# Substitutions in a minibinder against a halobacterial Rieske protein

The starting design was an 87-residue helical minibinder that rested its first and third helices against the target, a Rieske domain-containing protein from Halobacteria. All structures and effects on binding described here were computed, and none has been tested experimentally.

Target sequence: MSTENRSNTGEAKHILCDDHDLWADEIRFFDVGGDKIMVWRDKEADLHAYTAMCPHQNRDLEETGERESFCGVHDDDKVMTCAAHSWEFDLETGEGLNPSGPELEEYEIGIEDEQIYVVMEDDGE

Starting binder sequence: SKEAVVEILSKAFDYALDLLKEARNAVEKRKKGEDVEENREIAEELIEEIENELKFISKIIEERINDKAFKKQLRFYKKLLRVLKAN

Modelled complex:
């Protein structure tokens, strides 16, 4: 269960899990205030947070996502492919790889007090 | 060369991570009651090998490259190992 930390900017830190709960080279999905978030810790232990929803027809990457480049051009380790229509995204940046142009919305993510947090708009609740 | 050292570290970290995930699987099976003694032995053997690989990585970082990014990566992998050993 996430807890909210407030800031002066109208955004809040939302606690996702303990730092050690998400291992290197693994992806986990979280529901944060009705928004589904995809979090990837890369092999170098750096964290990346994006929307879990493919911009093509709003497909849920927890259901359709695959860690594989279908066209074989890109490094599988750093690609998220939506299997619904084979759109590919760069996990390091959120940018579309095939087709280029579309992108996954990115969120600020960090670690505080041994817990992973994501920064999202505080809806005033 | 610096490039050769980076390649060695990259492969060593990949190996360590593979072993960490195998050990996690063995620990999880043991905790679920699946082949408890066999999985305990598997986890112990993997943990020993992981310790050796992380020592190898630490030595290379200290002696050849002394890079903050690699030190951070090593620290996190050691954290994962400590979590496994506590279970």
């Amino acid at each position: 269960m996430s807890t909210e930390n407030r800031s002066n900017t109208g955004e809040a830190k939302h606690i996702l899990c303990d730092d050690h709960d998400l291992w290197a080279d693994e992806i986990r999905f979280f529901d944060v205030g009705g928004d589904k978030i995809m979090v990837w810790r890369d092999k170098e232990a750096d964290l990346h947070a994006y929307t879990a929803m493919c911009p093509h027809q709003n497909r849920d990457l927890e259901e359709t996502g695959e860690r594989e480049s279908f066209c074989g051009v890109h490094d599988d380790d750093k690609v998220m492919t939506c299997a619904a229509h084979s759109w590919e995204f760069d996990l390091e940046t959120g940018e579309g790889l095939n087709p280029s142009g579309p992108e996954l919305e990115e969120y600020e993510i960090g670690i505080e007090d041994e817990q992973i947090y994501v920064v999202m708009e505080d809806d005033g609740e | 060369s610096k490039e050769a050292v980076v390649e060695i570290l990259s492969k060593a970290f990949d190996y360590a991570l593979d072993l960490l995930k195998e050990a996690r699987n063995a620990v999880e099976k043991r905790k679920k009651g699946e082949d408890v003694e066999e999985n305990r032995e598997i986890a112990e053997e993997l943990i020993e090998e992981i310790e050796n690989e992380l020592k190898f990585i630490s030595k290379i970082i200290e002696e050849r490259i002394n890079d903050k990014a690699f030190k951070k990566q090593l620290r996190f992998y050691k954290k994962l190992l400590r979590v496994l050993k506590a279970n």

The binder gathered around the target's W23–A24 loop. From helix 1, L17 lay against target A24, while K21 and R24 touched target W23 and paired with target E26. D14 formed a salt bridge with target K43.

From helix 3, F76, L80 and L84 also met target W23, and V83 touched target H20. Q73 and Y77 hydrogen-bonded to the backbone of target K43. K72 paired with target D46, and K79 with target D19 and E114.

Each mutant was built on the template, the best design up to that point, and ranked against it for predicted binding. Residues belong to the binder unless labeled as the target's.

## The two contact helices

The mutant L17->Q/R24->F/K79->L ranked far lower than the template. It could not be placed reliably on the target, so its contacts were unknown. It made a nonpolar contact residue polar and removed positive charges that had faced target acids, any of which might have mattered.

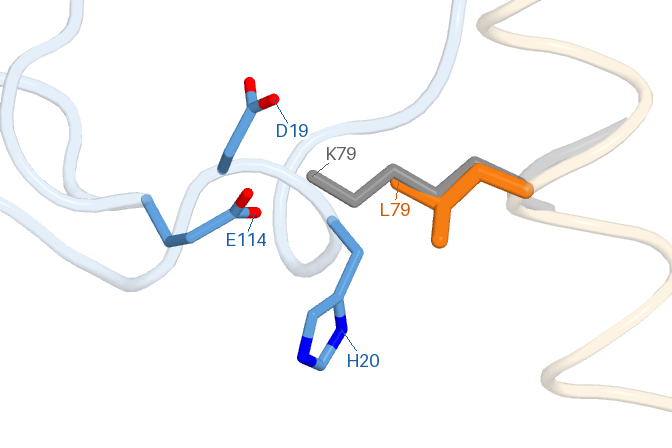
K79->L laid onto the template's pose near target D19, H20 and E114, with the old side chain gray, the new one orange and target residues blue. The close-ups each come from a single predicted structure, whose polar contacts are dashed; the description keeps to bonds found in a majority of the models.

L17->I/F76->Y/K79->L also ranked far lower, with no dependable binding pose. Isoleucine and tyrosine resemble the residues they replaced, but leucine could not form the salt bridges of K79. The three effects could not be separated.

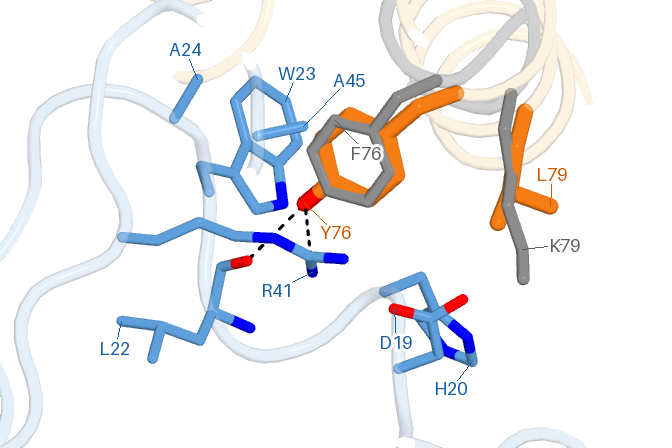
F76->Y and K79->L with target D19, H20, W23 and R41.

With E7->R/A12->G/D18->S, the design ranked higher and became the template. None of these helix 1 positions touched the target consistently, before or after, although K79 gained a contact with target H20. Removing acids may have suited this acidic target, but no single substitution could be credited.

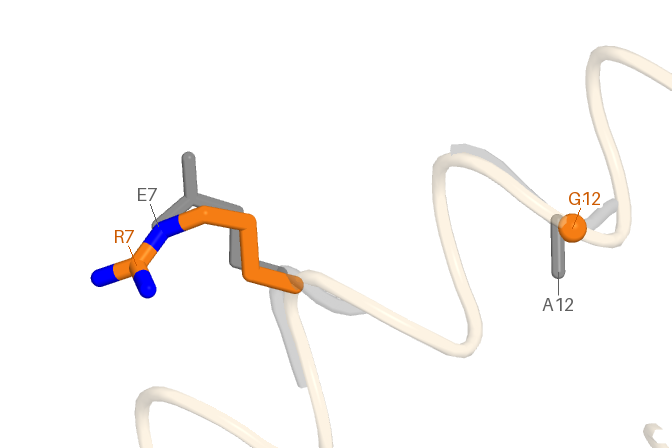
E7->R and A12->G, with no target residue near enough to draw.

D14->Q ranked lower. Aspartate had paired with target K43, whereas neutral glutamine found no lasting partner, which suggested that the salt bridge was useful.

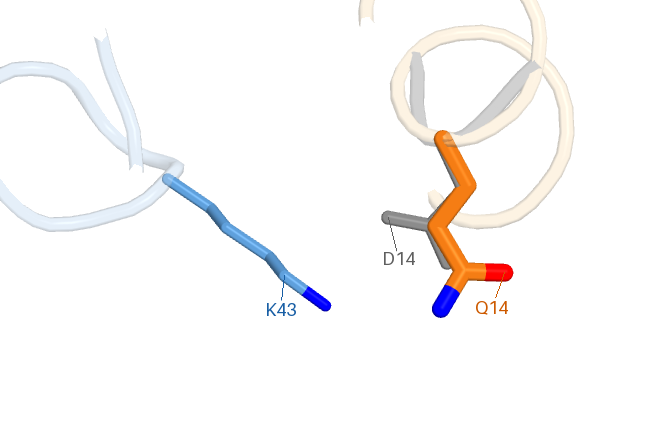
D14->Q beside target K43.

K68->E produced a higher-ranking mutant and was carried forward. Neither side chain at this helix 3 position had a stable contact with the target, so the contacts did not explain the gain. Because it added an acid, it also argued against a simple preference for positive charge.

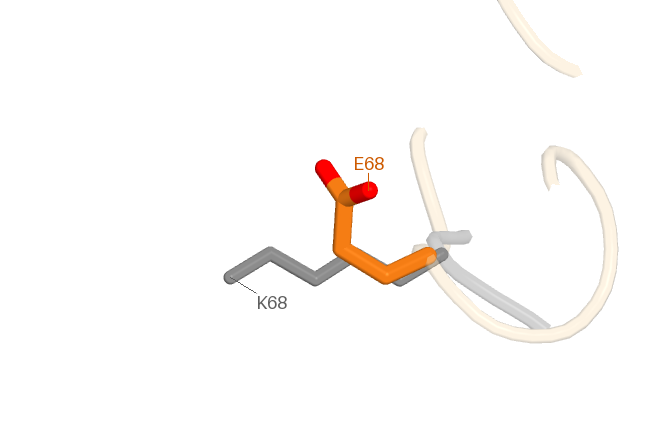
K68->E, with no target residue within drawing range.

The pair D14->E/L17->F ranked far lower, and its placement was uncertain. Glutamate kept the charge that had faced target K43 but reached farther, while phenylalanine brought a bulky ring to the position against target A24. Either change in size could have disturbed the fit.

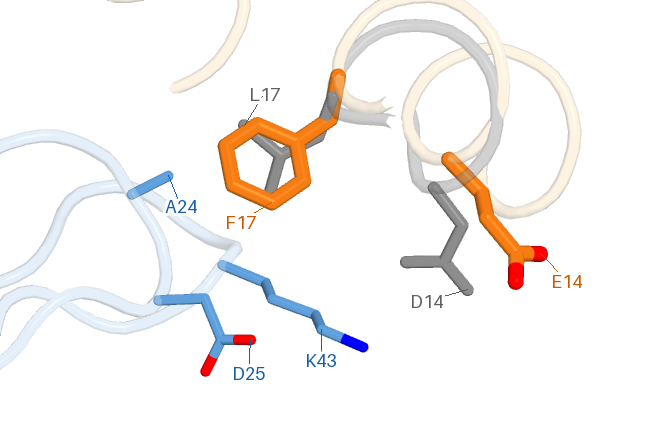
D14->E and L17->F with target A24, D25 and K43.

## Around the target's W23 and K43 loops

L20->Y/L80->T ranked far lower. Y20 lay against target W23, which leucine had only grazed, and the smaller, more polar T80 still touched it. However, K21 lost its packing on target W23 and E26 and its hydrogen bond to the target A24 backbone. New contacts from L17 to target D25 and K43, and a salt bridge from K21 to target D25, apparently did not compensate.

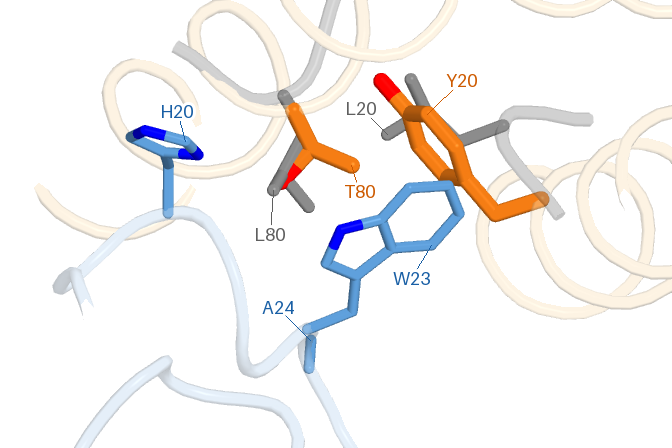
L20->Y and L80->T around target H20, W23 and A24.

A lower rank followed Q73->E. Glutamate still touched target E44 but lost the hydrogen bond to the target K43 backbone. Unlike glutamine, a charged glutamate side chain cannot donate a hydrogen bond, and its charge probably sat poorly beside another acid.

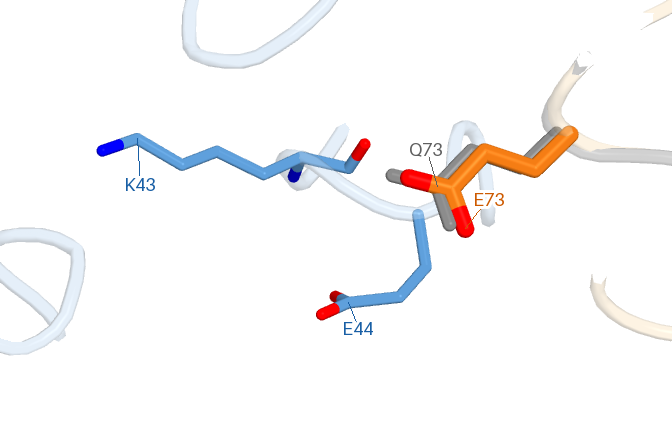
Q73->E next to target K43 and E44.

L17->A/K79->R/L80->M ranked far lower and gave no trustworthy model of the complex. Alanine offered less surface to target A24, and the other substitutions reshaped side chains that had met target D19 and W23. Their individual costs remained unclear.

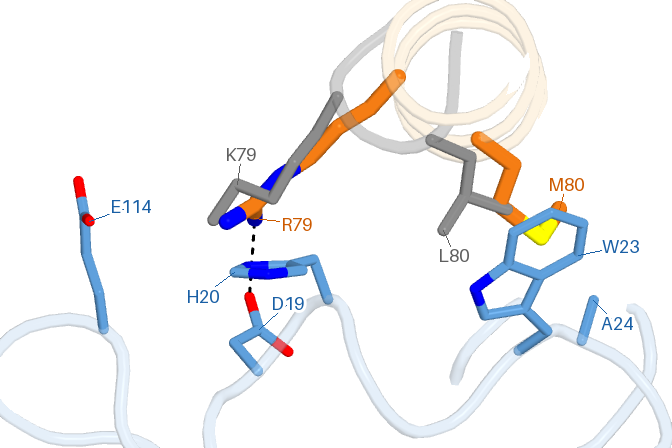
K79->R and L80->M near target D19, H20, W23 and E114.

The combination Q73->K/Y77->W/K79->L ranked lower. K73 kept the backbone hydrogen bond and added a salt bridge with target E44. W77 stayed on target A24 but, lacking tyrosine's hydroxyl, lost the bond to target K43. L79 still touched target H20 but formed no salt bridges. D14 also parted from target K43, and F76 from target W23, so the losses seemed to outweigh the new charge pair.

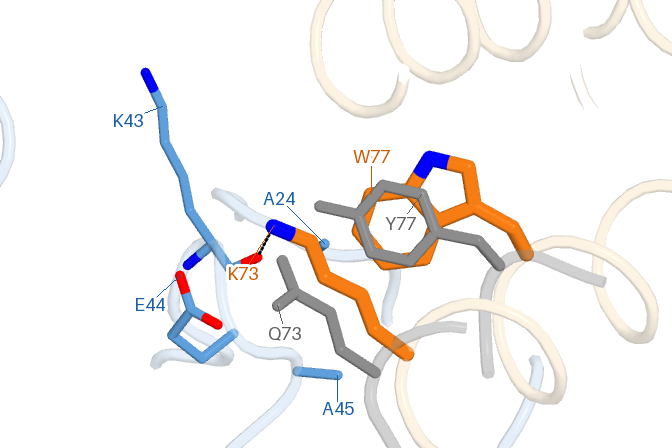
Q73->K and Y77->W with target A24, K43, E44 and A45.

K79->E/L80->R fell far lower in rank. E79, now carrying the same charge as its former acidic partners, lost steady contact with the target. R80 stayed on target W23, paired with target D19 and hydrogen-bonded to the backbone of target D19 and L22, but it came close to the positive target R41. F76 gained target A24, while K21 lost target W23 and its salt bridge with target E26, and V83 left target H20. The new polar bonds apparently could not offset this disruption.

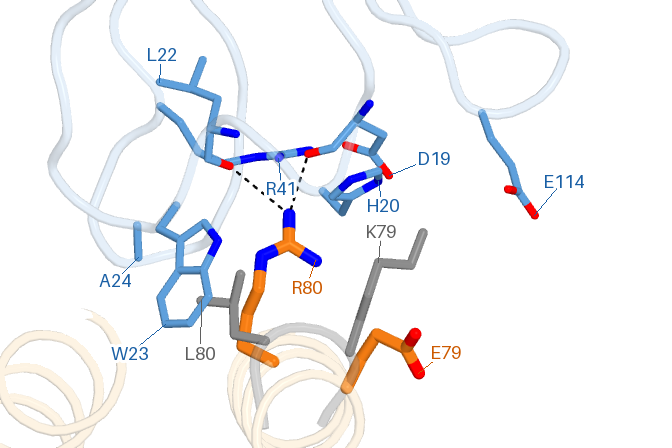
K79->E and L80->R among target D19, W23, R41 and E114.

K11->T/D35->N/Q73->D ranked far lower as well. Positions 11 and 35, in helix 1 and a loop, had no regular target contact in either form. D73 remained against target E44 without the bond to target K43. This echoed the glutamate mutant, though the other substitutions may have contributed.

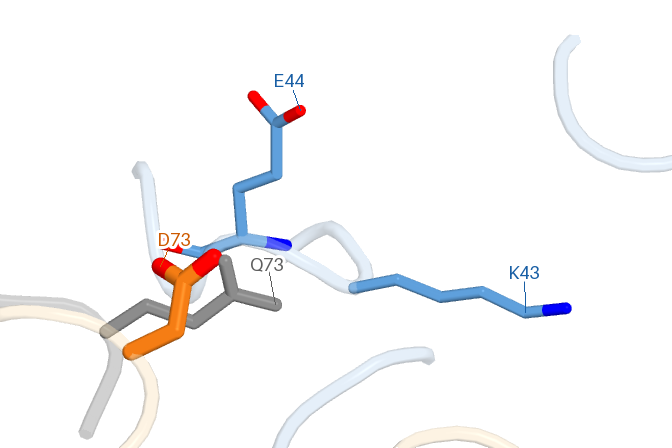
Q73->D beside target K43 and E44.

## Helices 2 and 3 and their surroundings

The mutant I60->V/K78->Q ranked higher and became the template. It shortened a nonpolar side chain in helix 2 and removed a charge from helix 3. Neither position engaged the target steadily before or after, leaving the gain unexplained by contacts.

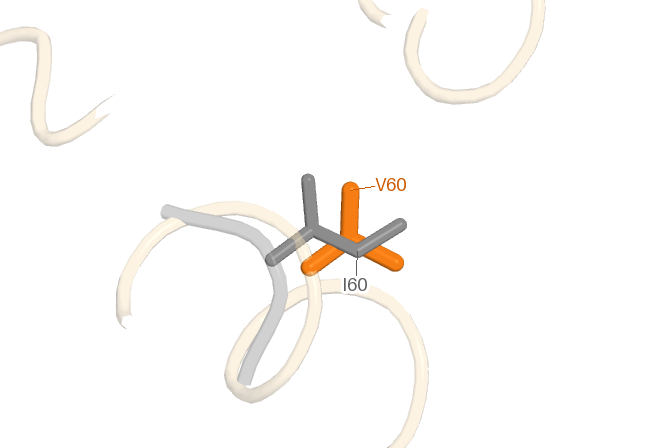
I60->V, with no target residue close enough to show.

On its own, F76->Y ranked lower. Tyrosine kept target R41 and A45 and gained packing and a backbone hydrogen bond at target A24, but it left target W23. Y77 lost target A24, and both K79 and V83 lost target H20. Accommodating the hydroxyl seemed to cost more in packing than its bond returned.

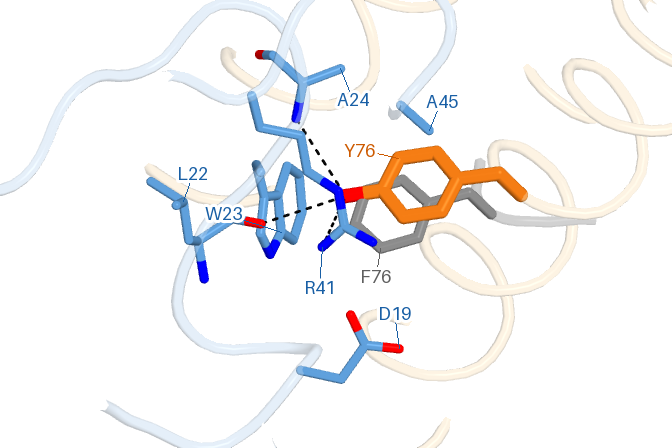
F76->Y with target W23, A24, R41 and A45.

D14->W/Y77->W ranked far lower. W14 only brushed target K43, where aspartate had made a salt bridge, and W77 kept target A24 without bonding to the target K43 backbone. As in the earlier W77 mutant, F76 lost target W23, hinting that the larger ring displaced its neighbor.

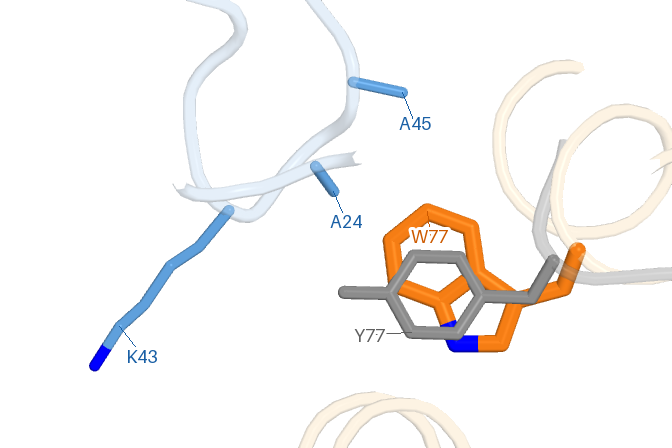
Y77->W near target A24, K43 and A45.

For Q73->F/F76->N, the rank was also far lower. F73 lay against target K43 and E44 but could not supply glutamine's hydrogen bond. The small, polar N76 kept target A45 and bonded to the target E44 backbone, but gave up target W23 and R41. K79 also lost target H20. An aromatic ring at position 73 apparently could not stand in for the one at 76.

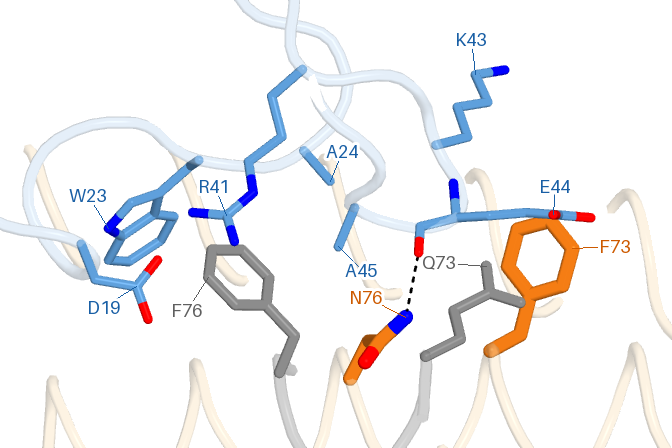
Q73->F and F76->N with target W23, R41, K43, E44 and A45.

The single substitution K79->R ranked lower. In this template, lysine paired with target D19 and touched target H20, no longer bridging to target E114. Arginine did the same, so the contacts offered no explanation.

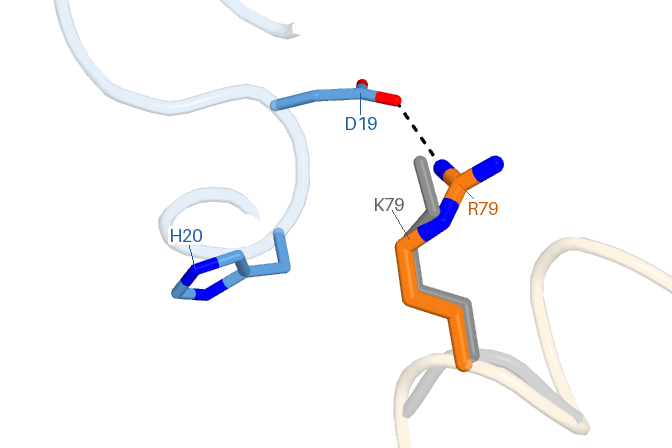
K79->R beside target D19 and H20.

Q73->R ranked about level with the template and was not kept. Arginine preserved the backbone hydrogen bond and the contact with target E44, adding a salt bridge to that residue and packing on target K43. The cost of ordering and desolvating a long, charged side chain may have canceled these gains.

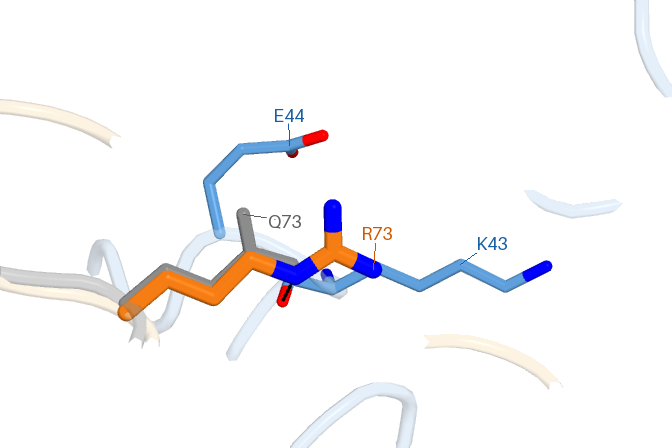
Q73->R with target K43 and E44.

F76->L/Y77->Q/K79->D ranked far lower, with no reliable pose. It removed the aromatic rings that had met target W23 and A24 and put an acid where lysine had paired with target D19. Each was a plausible cause.

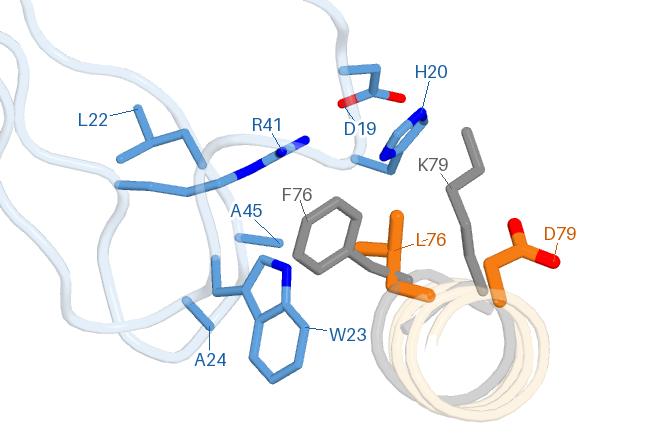
F76->L and K79->D near target D19, H20, W23 and R41.

## The complex and the target's preferences

The best design carried E7->R/A12->G/D18->S/I60->V/K68->E/K78->Q and ranked far higher than the start, with a confidently predicted interface. All of these substitutions lay outside the steady contacts, and the original interface residues were retained.

Final binder sequence: SKEAVVRILSKGFDYALSLLKEARNAVEKRKKGEDVEENREIAEELIEEIENELKFISKVIEERINDEAFKKQLRFYQKLLRVLKAN

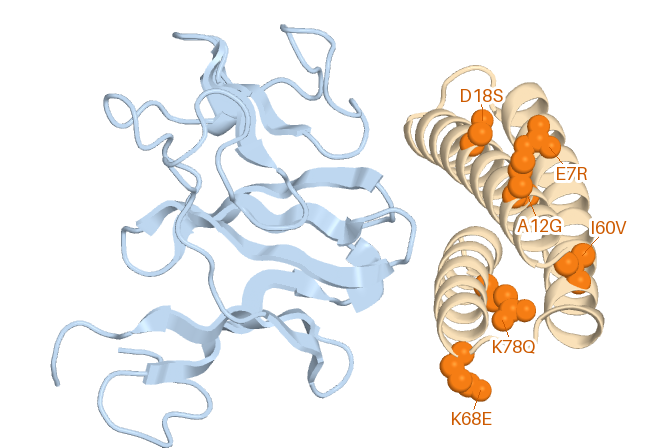
The final complex, with the target pale blue, the binder pale orange and side chains that differ from the start as orange spheres.

The predictions favored nonpolar packing around target W23 and A24, supplied by L17, F76, Y77, L80 and L84, with V83 on target H20. Phenylalanine was preferred to tyrosine at position 76. Every mutant altering L17, Y77 or L80 ranked lower, although each carried other substitutions too.

Around that patch, the predictions favored aspartate at 14 for target K43 and lysine at 79 for target D19. Position 73 did best with a hydrogen-bond donor for the target K43 backbone, either glutamine or arginine, and Y77 bonded to the same residue. K21 and R24 paired with target E26, and K72 with target D46, but none of these was tested alone.

The changes to avoid, by these predictions, were acids at 73 or 79, loss of the charge at 14, and substitutions that gained a polar bond at the expense of packing on target W23.